# Designing a small helical binder for a minor tail protein

How does a small protein grip a surface where backbone, prolines, valines and tyrosines lie beside charged arginines? That is the problem posed by this site, a patch of strands and loops on a minor tail protein. Covering nonpolar surface frees water, but any polar group buried along with it needs a new partner.

Target sequence: MADFPLRLLVLKRLTEHLEGVYGHDENGNPYDLRGRVFRGRTVFGADTPLPALSILEAPRPDTPIYGGEEEAQHERNWALYLQGWVDEDKANPTDPAHWLMAAVDERLGLIVRETKGGGRPKPVDPVAHHLGGLISGFRYGPGVVRPADNQVSSKAYFYMPVQVGLATYVGEPYRSA

Starting binder, 64 residues: SNDGFDAENSPEFQAFAERFLEPIAALGSAEEQEEFFAALRKMIRFMYGKKAAALFRRRFEERQ

The two are predicted to dock like this:
């Protein structure tokens, strides 16, 4: 099996994780992200099945220093954001976006949530935690829901910010440190 | 925190920020523009810190 570049592998694992999103709106209509999570797409045509979600990269605020004597490079903020799209409710057009965004929020929480037991905290979902240990940190922030505006999207949409922590060895882009 | 991020000297960040500001400027009402801007500023602050969010606000105001 060919080794994936670590960053691509992380994006693929996040994709697979988010494809587990499933839920219903308040009217009982299901929504489902199986086969509907993409990487790097910012434009969707009118024929794109909804809901859909794209994992997007933002400018990296941490600039690693290569060529030093450090054994590992620590990136604490690999900046990503999610953009999601939904079919609109006829009466309350952005309501389905709030339902999907909440479901995404809950699903992202599995990557980070821990219980406070008598000993050290333990992951609520050890399989999901830090994408199975592939990454060293994960944070996500509050999202924003938008109505259709014919500038970004002809459908209701949302954004959610994400930060990923990675540790790598200099010159070894296929493995975590 | 990303509060040490030098947004003023990052052309990549500035181009990214402008891509969000362009759709805001096309909205038909000042209320809609301010609501969208305020939400995006929170996202920028989360990703890049307070200095980046301040630059983002300044660029928004310059478009007004």
């Amino acid at each position: 099996m060919a080794d994936f570049p670590l960053r691509l592998l992380v994006l693929k694992r996040l994709t697979e994780h988010l494809e587990g999103v499933y839920g219903h709106d308040e009217n009982g209509n299901p929504y489902d992200l199986r086969g509907r999570v993409f990487r790097g797409r910012t434009v969707f045509g009118a024929d794109t099945p909804l809901p859909a979600l794209s994992i997007l990269e933002a400018p990296r605020p941490d600039t690693p220093i290569y060529g030093g004597e450090e054994e590992a490079q620590h990136e604490r903020n690999w900046a990503l954001y999610l953009q999601g799209w939904v079919d609109e409710d006829k009466a309350n057009p952005t309501d389905p976006a709030h339902w999907l965004m909440a479901a995404v929020d809950e699903r992202l929480g599995l990557i980070v949530r821990e219980t406070k037991g008598g000993g050290r905290p333990k992951p609520v979902d050890p399989v999901a935690h830090h994408l199975g240990g592939l990454i060293s940190g994960f944070r996500y922030g509050p999202g924003v829901v938008r109505p259709a505006d014919n500038q970004v999207s002809s459908k209701a949409y949302f954004y959610m910010p994400v930060q990923v922590g990675l540790a790598t060895y200099v010159g070894e882009p296929y493995r975590s440190a | 925190s990303n509060d040490g991020f030098d947004a003023e000297n990052s052309p990549e960040f500035q181009a990214f920020a402008e891509r969000f500001l362009e759709p805001i400027a096309a909205l038909g009402s000042a209320e809609e523009q301010e609501e969208f801007f305020a939400a995006l500023r929170k996202m920028i602050r989360f990703m890049y810190g307070k200095k980046a969010a301040a630059l983002f606000r300044r660029r928004f105001e310059e478009r007004q």

Every structure and binding effect here comes from computation, not experiment. Each step makes replacements in the running best, which begins as this binder.

Step 1. Q: Do E12W and F36E reduce binding to the target? A: Yes, predicted binding falls sharply. Beforehand, the binder's E12, in helix 1, rests on target P59, and its F36, in helix 2, lies against target R146 and Y159. The variant cannot be placed reliably, so its contacts are unknown. Trading an interface ring for a charge is plausibly costly, but the bulky tryptophan may share the blame.

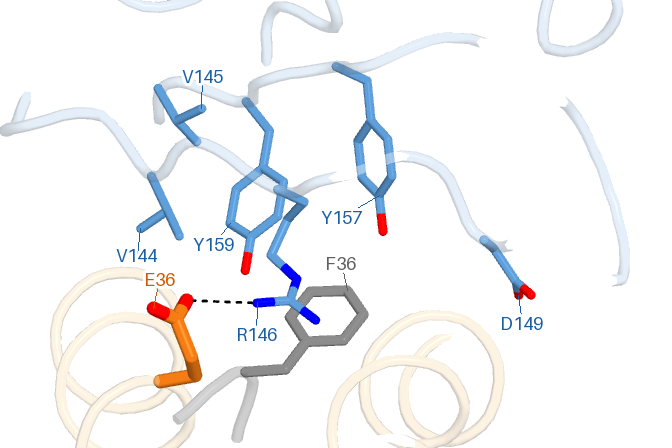
F36E near target V144, R146 and Y159, with the old side chain gray, the new one orange and target residues blue. Each close-up shows one of several predicted models, with close polar atoms joined by dashes; the text goes by what most predictions agree on, which may be fewer bonds.

Step 2. Q: Choose one label for F36M with M47R: beneficial, detrimental, or neutral. A: Detrimental, and heavily so in the prediction. Binder M47, in helix 2, touches target Y81 and P161 and makes a backbone hydrogen bond to N77. Again no trustworthy arrangement emerges. Arginine may bring charge into a largely nonpolar spot, while position 36 loses its ring at the same time.

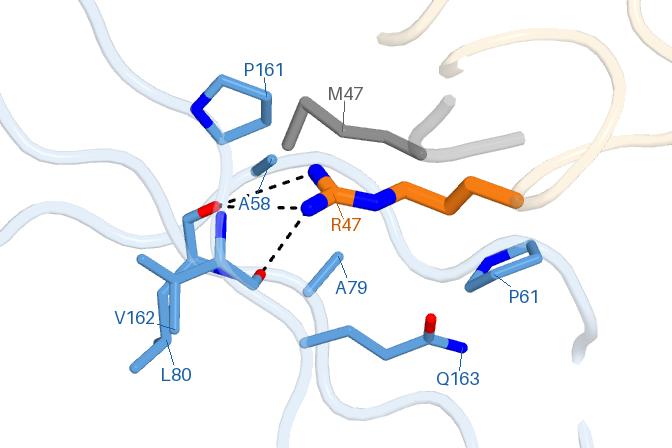
M47R near target A79, P161 and Q163.

Step 3. Q: Any binding benefit from F16L with F20S? A: None. The pair is a major predicted liability. From helix 1, binder F16 covers target A58, P59 and Y81, while F20 meets target Y81 and Y159. The variant finds no dependable position, perhaps because both smaller side chains give up aromatic contact with the tyrosines.

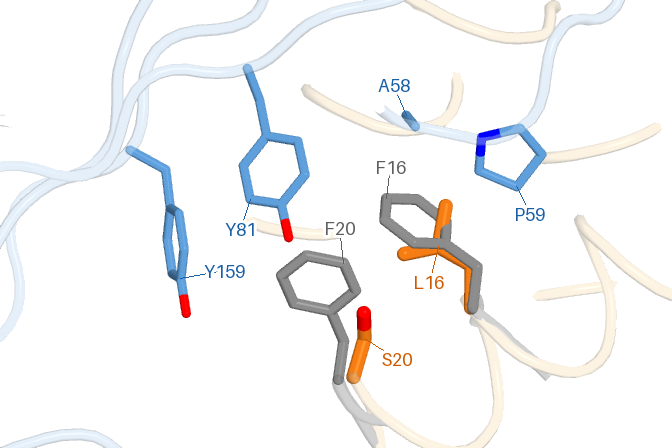
F16L and F20S laid onto the earlier design's pose, with target A58, P59, Y81 and Y159.

Step 4. Q: Do P23N and Y48G reduce binding? A: Yes, they reduce modelled binding. In helix 1, binder N23 keeps the proline's contact with target V152 and adds Q151. In helix 2, Y48 lies on target P59 and P61 and hydrogen bonds to the P59 backbone, whereas glycine only grazes P61. Binder M47 gains other contacts but loses its bond to target N77. The missing tyrosine is the likelier cause, though it is not tested alone.

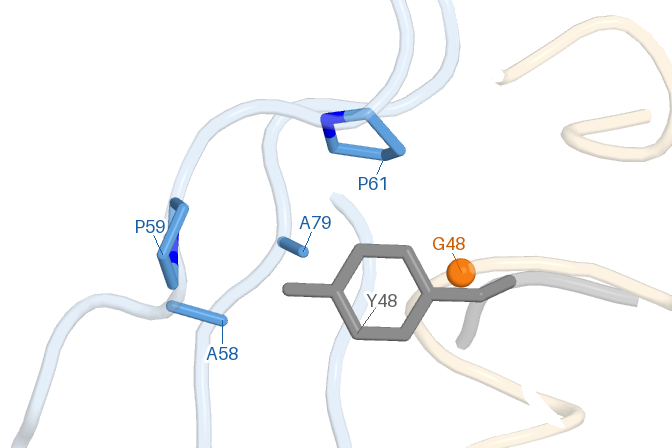
Y48G beside target P59 and P61.

Step 5. Q: Which label fits F5M with Y48W: beneficial, detrimental, or neutral? A: Detrimental, by a wide computed margin. Binder F5, in a loop, shares target P61 with Y48, and with both replaced the complex is too uncertain to read. Tryptophan is aromatic but larger than tyrosine and lacks its hydroxyl, so a ring alone may not suffice at position 48.

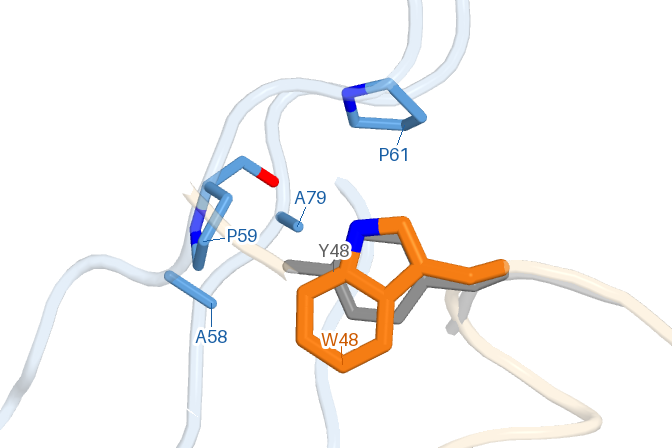
Y48W laid onto the earlier design's pose, with target A58, P59, P61 and A79.

Step 6. Q: Any binding benefit from F5S with P23I? A: None. It is a predicted liability. Binder S5 gives up target P61 and just brushes D62, while I23 reaches target Q151 and V152. Some contacts appear elsewhere, but binder N2 loses its hydrogen bond to target N77, and binder F20 and M47 leave target Y159 and Y81, respectively. Removing the loop's ring may loosen the wider fit.

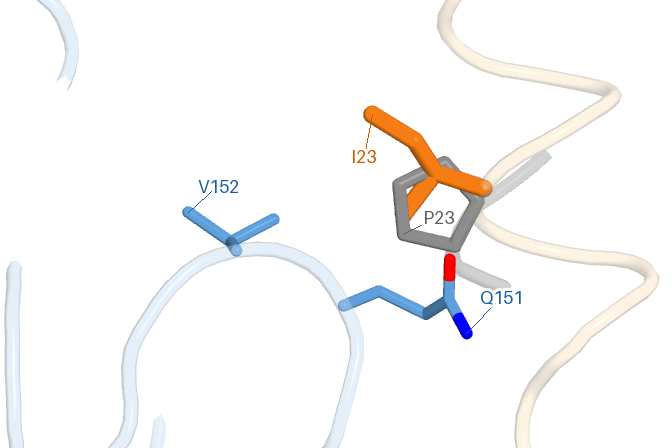
P23I beside target Q151 and V152.

Step 7. Q: Does P23Q reduce binding to the target? A: No, it increases predicted binding, and this becomes the running best. Binder Q23 still touches target V152 and now hydrogen bonds to Y159. Binder F36 gains target V144, while L40 parts from target Y159. Glutamine's long, neutral amide seems suited to reaching the tyrosine, and removing a proline may also ease the helix.

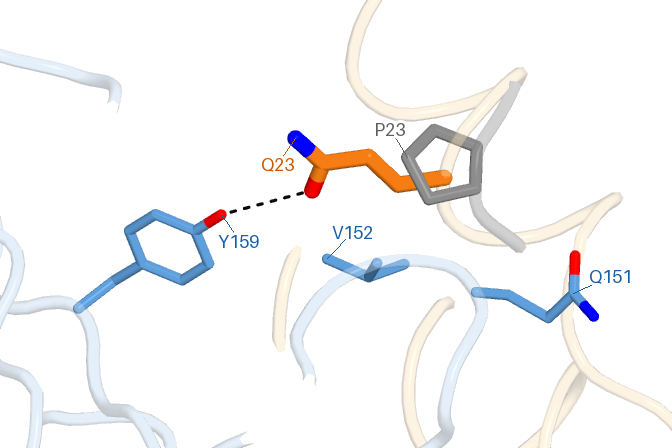
P23Q with target Q151, V152 and Y159.

Step 8. Q: Choose one label for F5W with E12D: beneficial, detrimental, or neutral. A: Neutral, as computed, so neither is kept. Binder W5 spans target P59 as well as P61, and D12 stays on target P59. Among other shifts, the bond from binder Q23 to target Y159 disappears. Gains and losses may roughly cancel.

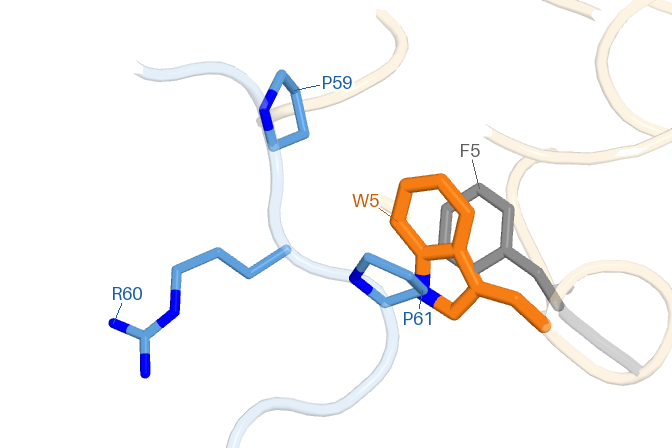
F5W beside target P59, R60 and P61.

Step 9. Q: Any binding benefit from Q33R with A52G? A: Yes, a predicted benefit, and both join the running best. Neither position 33, in helix 2, nor 52, in helix 3, keeps steady contact with the target before or after. Binder F46 newly touches target P142, but the contacts do not really explain the gain.

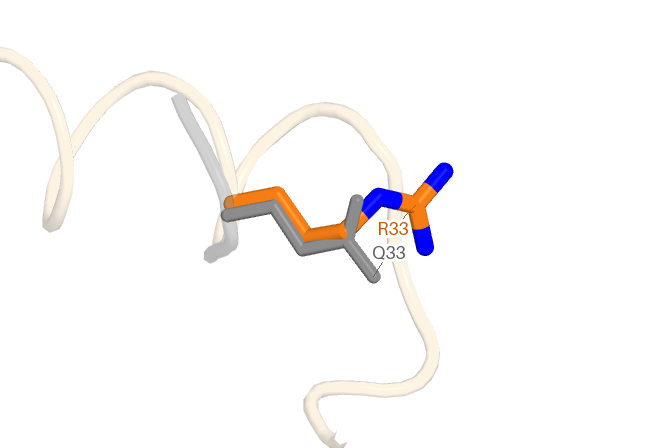
Q33R, with no target residue near enough to draw.

Step 10. Q: Do E12L and F36Y reduce binding? A: Yes, expected binding drops. Binder L12 still meets target P59, and Y36 keeps the old ring's contacts with target V144 and R146. Yet hydrogen bonds vanish between binder Q23 and target Y159, and between binder M47 and target N77. Either replacement might disturb the fit while keeping its own neighbours.

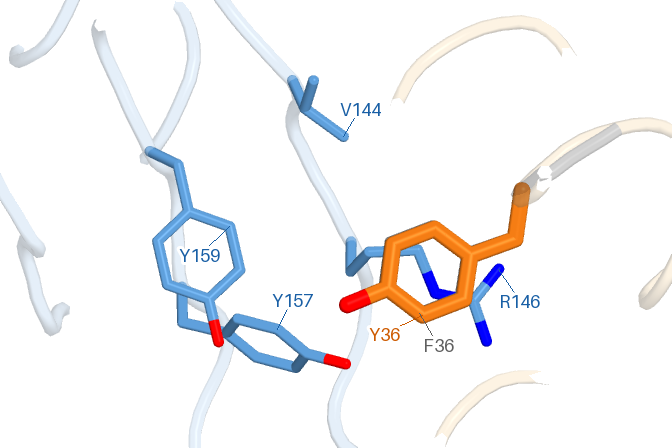
F36Y with target V144, R146, Y157 and Y159.

Step 11. Q: Is F16D with Q23E beneficial, detrimental, or neutral? A: Strongly detrimental in the model, with no reliable placement on the target. Aspartate puts charge where binder F16 covers target A58, P59 and Y81. Glutamate keeps roughly the shape of binder Q23 but cannot donate a hydrogen bond. The cost of stripping water from these acids is a plausible explanation.

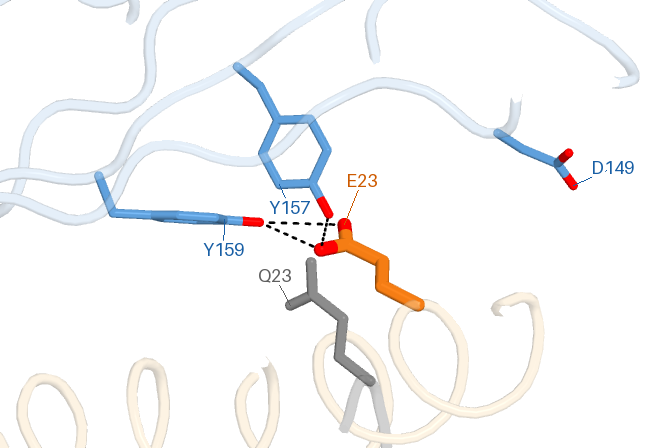
Q23E near target D149, Y157 and Y159.

Step 12. Q: Any binding benefit from L27Y with F46M? A: None. The predicted loss is large. Binder Y27, in a loop, keeps leucine's contact with target R146, hydrogen bonds to it and reaches P147. In helix 2, however, F46 spreads across target R139, Y140, G141, P142, P161 and Q163, and methionine retains only Y140, G141 and P161. Binder M47 also loses its bond to target N77. A flat ring probably covers the surface around a glycine better than a flexible chain does.

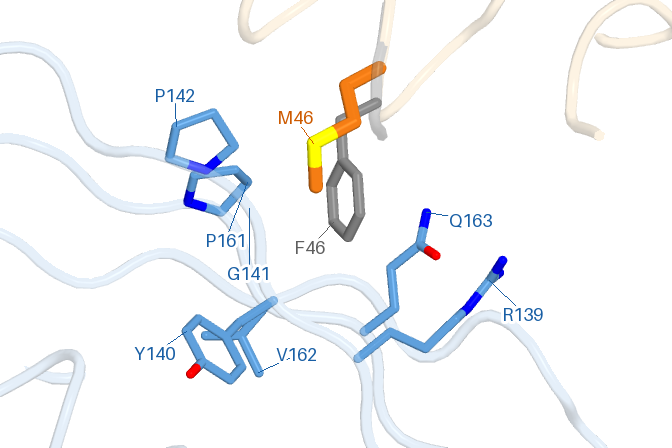
F46M with target R139, Y140, G141, P142, P161 and Q163.

Step 13. Q: Do A39D and F46E reduce binding? A: Yes, computed binding falls steeply. Binder D39, in helix 2, stays on target V144 and adds a salt bridge to R146, but E46 scarcely reaches target G141, P161 and Q163. Binder L27, F36 and M47 lose interactions too. The new ion pair apparently cannot pay for the lost ring.

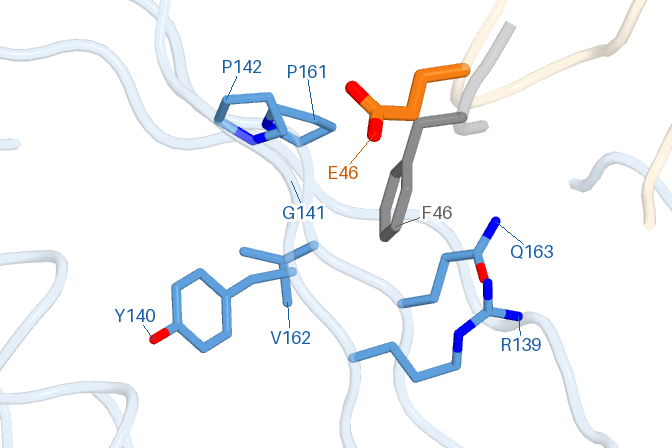
F46E near target G141, P161 and Q163.

Step 14. Q: Choose one label for L27A with E32D: beneficial, detrimental, or neutral. A: Beneficial, by prediction, and both are carried forward. Binder A27 largely withdraws from target R146. Meanwhile D32, in the binder's helix 2, forms a salt bridge with that arginine, where E32 has no lasting contact. Alanine may make room for the shorter acid to pair up, though their contributions cannot be separated.

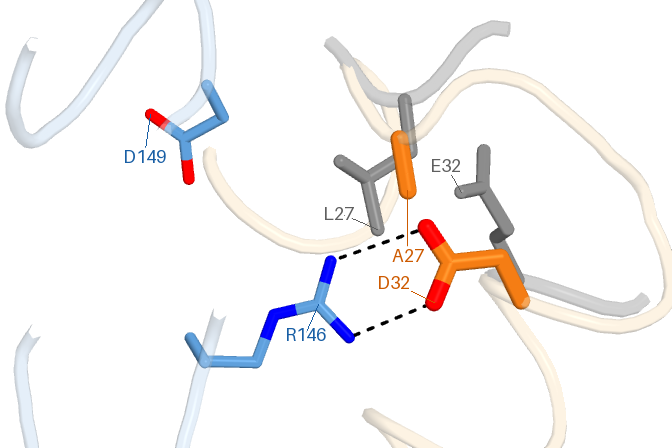
L27A and E32D with target R146 and D149.

Step 15. Q: Any binding benefit from F16L alone? A: None. It is a severe predicted liability. Binder L16 keeps target P59 and Y81 but misses A58. Binder F5 gains target R60, while F46 loses target P142 and its backbone hydrogen bond to Q163. Leucine is also nonpolar, so the ring's size and shape seem to matter, perhaps for seating both helices.

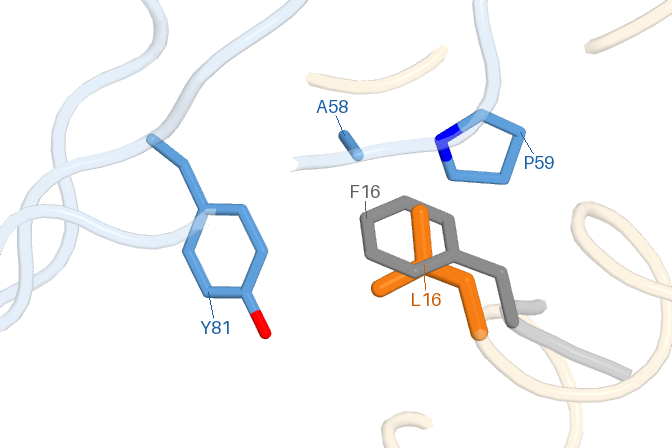
F16L with target A58, P59 and Y81.

The overall best is the design from step 14, carrying P23Q, L27A, E32D, Q33R and A52G. It is predicted to bind far better than the start, with a confidently modelled interface.

Final sequence: SNDGFDAENSPEFQAFAERFLEQIAAAGSAEDREEFFAALRKMIRFMYGKKGAALFRRRFEERQ

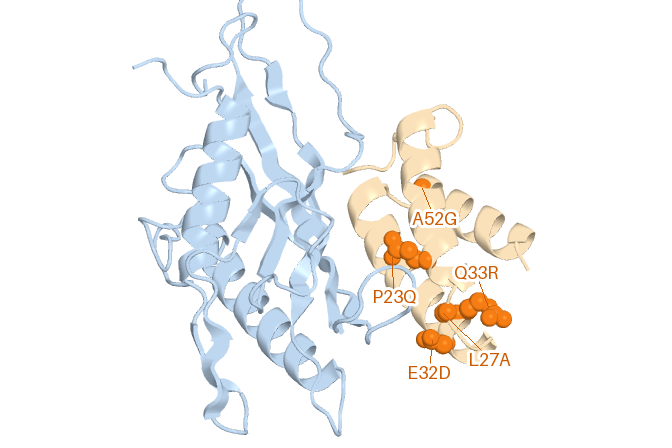
The final complex, with the target pale blue, the binder pale orange and side chains that differ from the start as orange spheres.

So what does this target want? The predictions favor an aromatic core: binder F16 against target A58, P59 and Y81, binder F46 around target G141 and P161, and binder Y48 bonded to the target's P59 backbone. Only F16 is tested alone, so its case is the firmest. Binder F5, F20, F36, M43 and M47 extend the nonpolar surface, and tryptophan appears tolerable at position 5.

Around that core, the predictions favor glutamine at binder position 23 for target Y159, and aspartate at 32, together with alanine at 27, for target R146. Binder R33 and G52 are favored as a pair, for unclear reasons. The changes to avoid are shrinking or reshaping the core rings, putting charge in place of nonpolar contacts, and giving up broad ring contact for a new hydrogen bond or salt bridge elsewhere.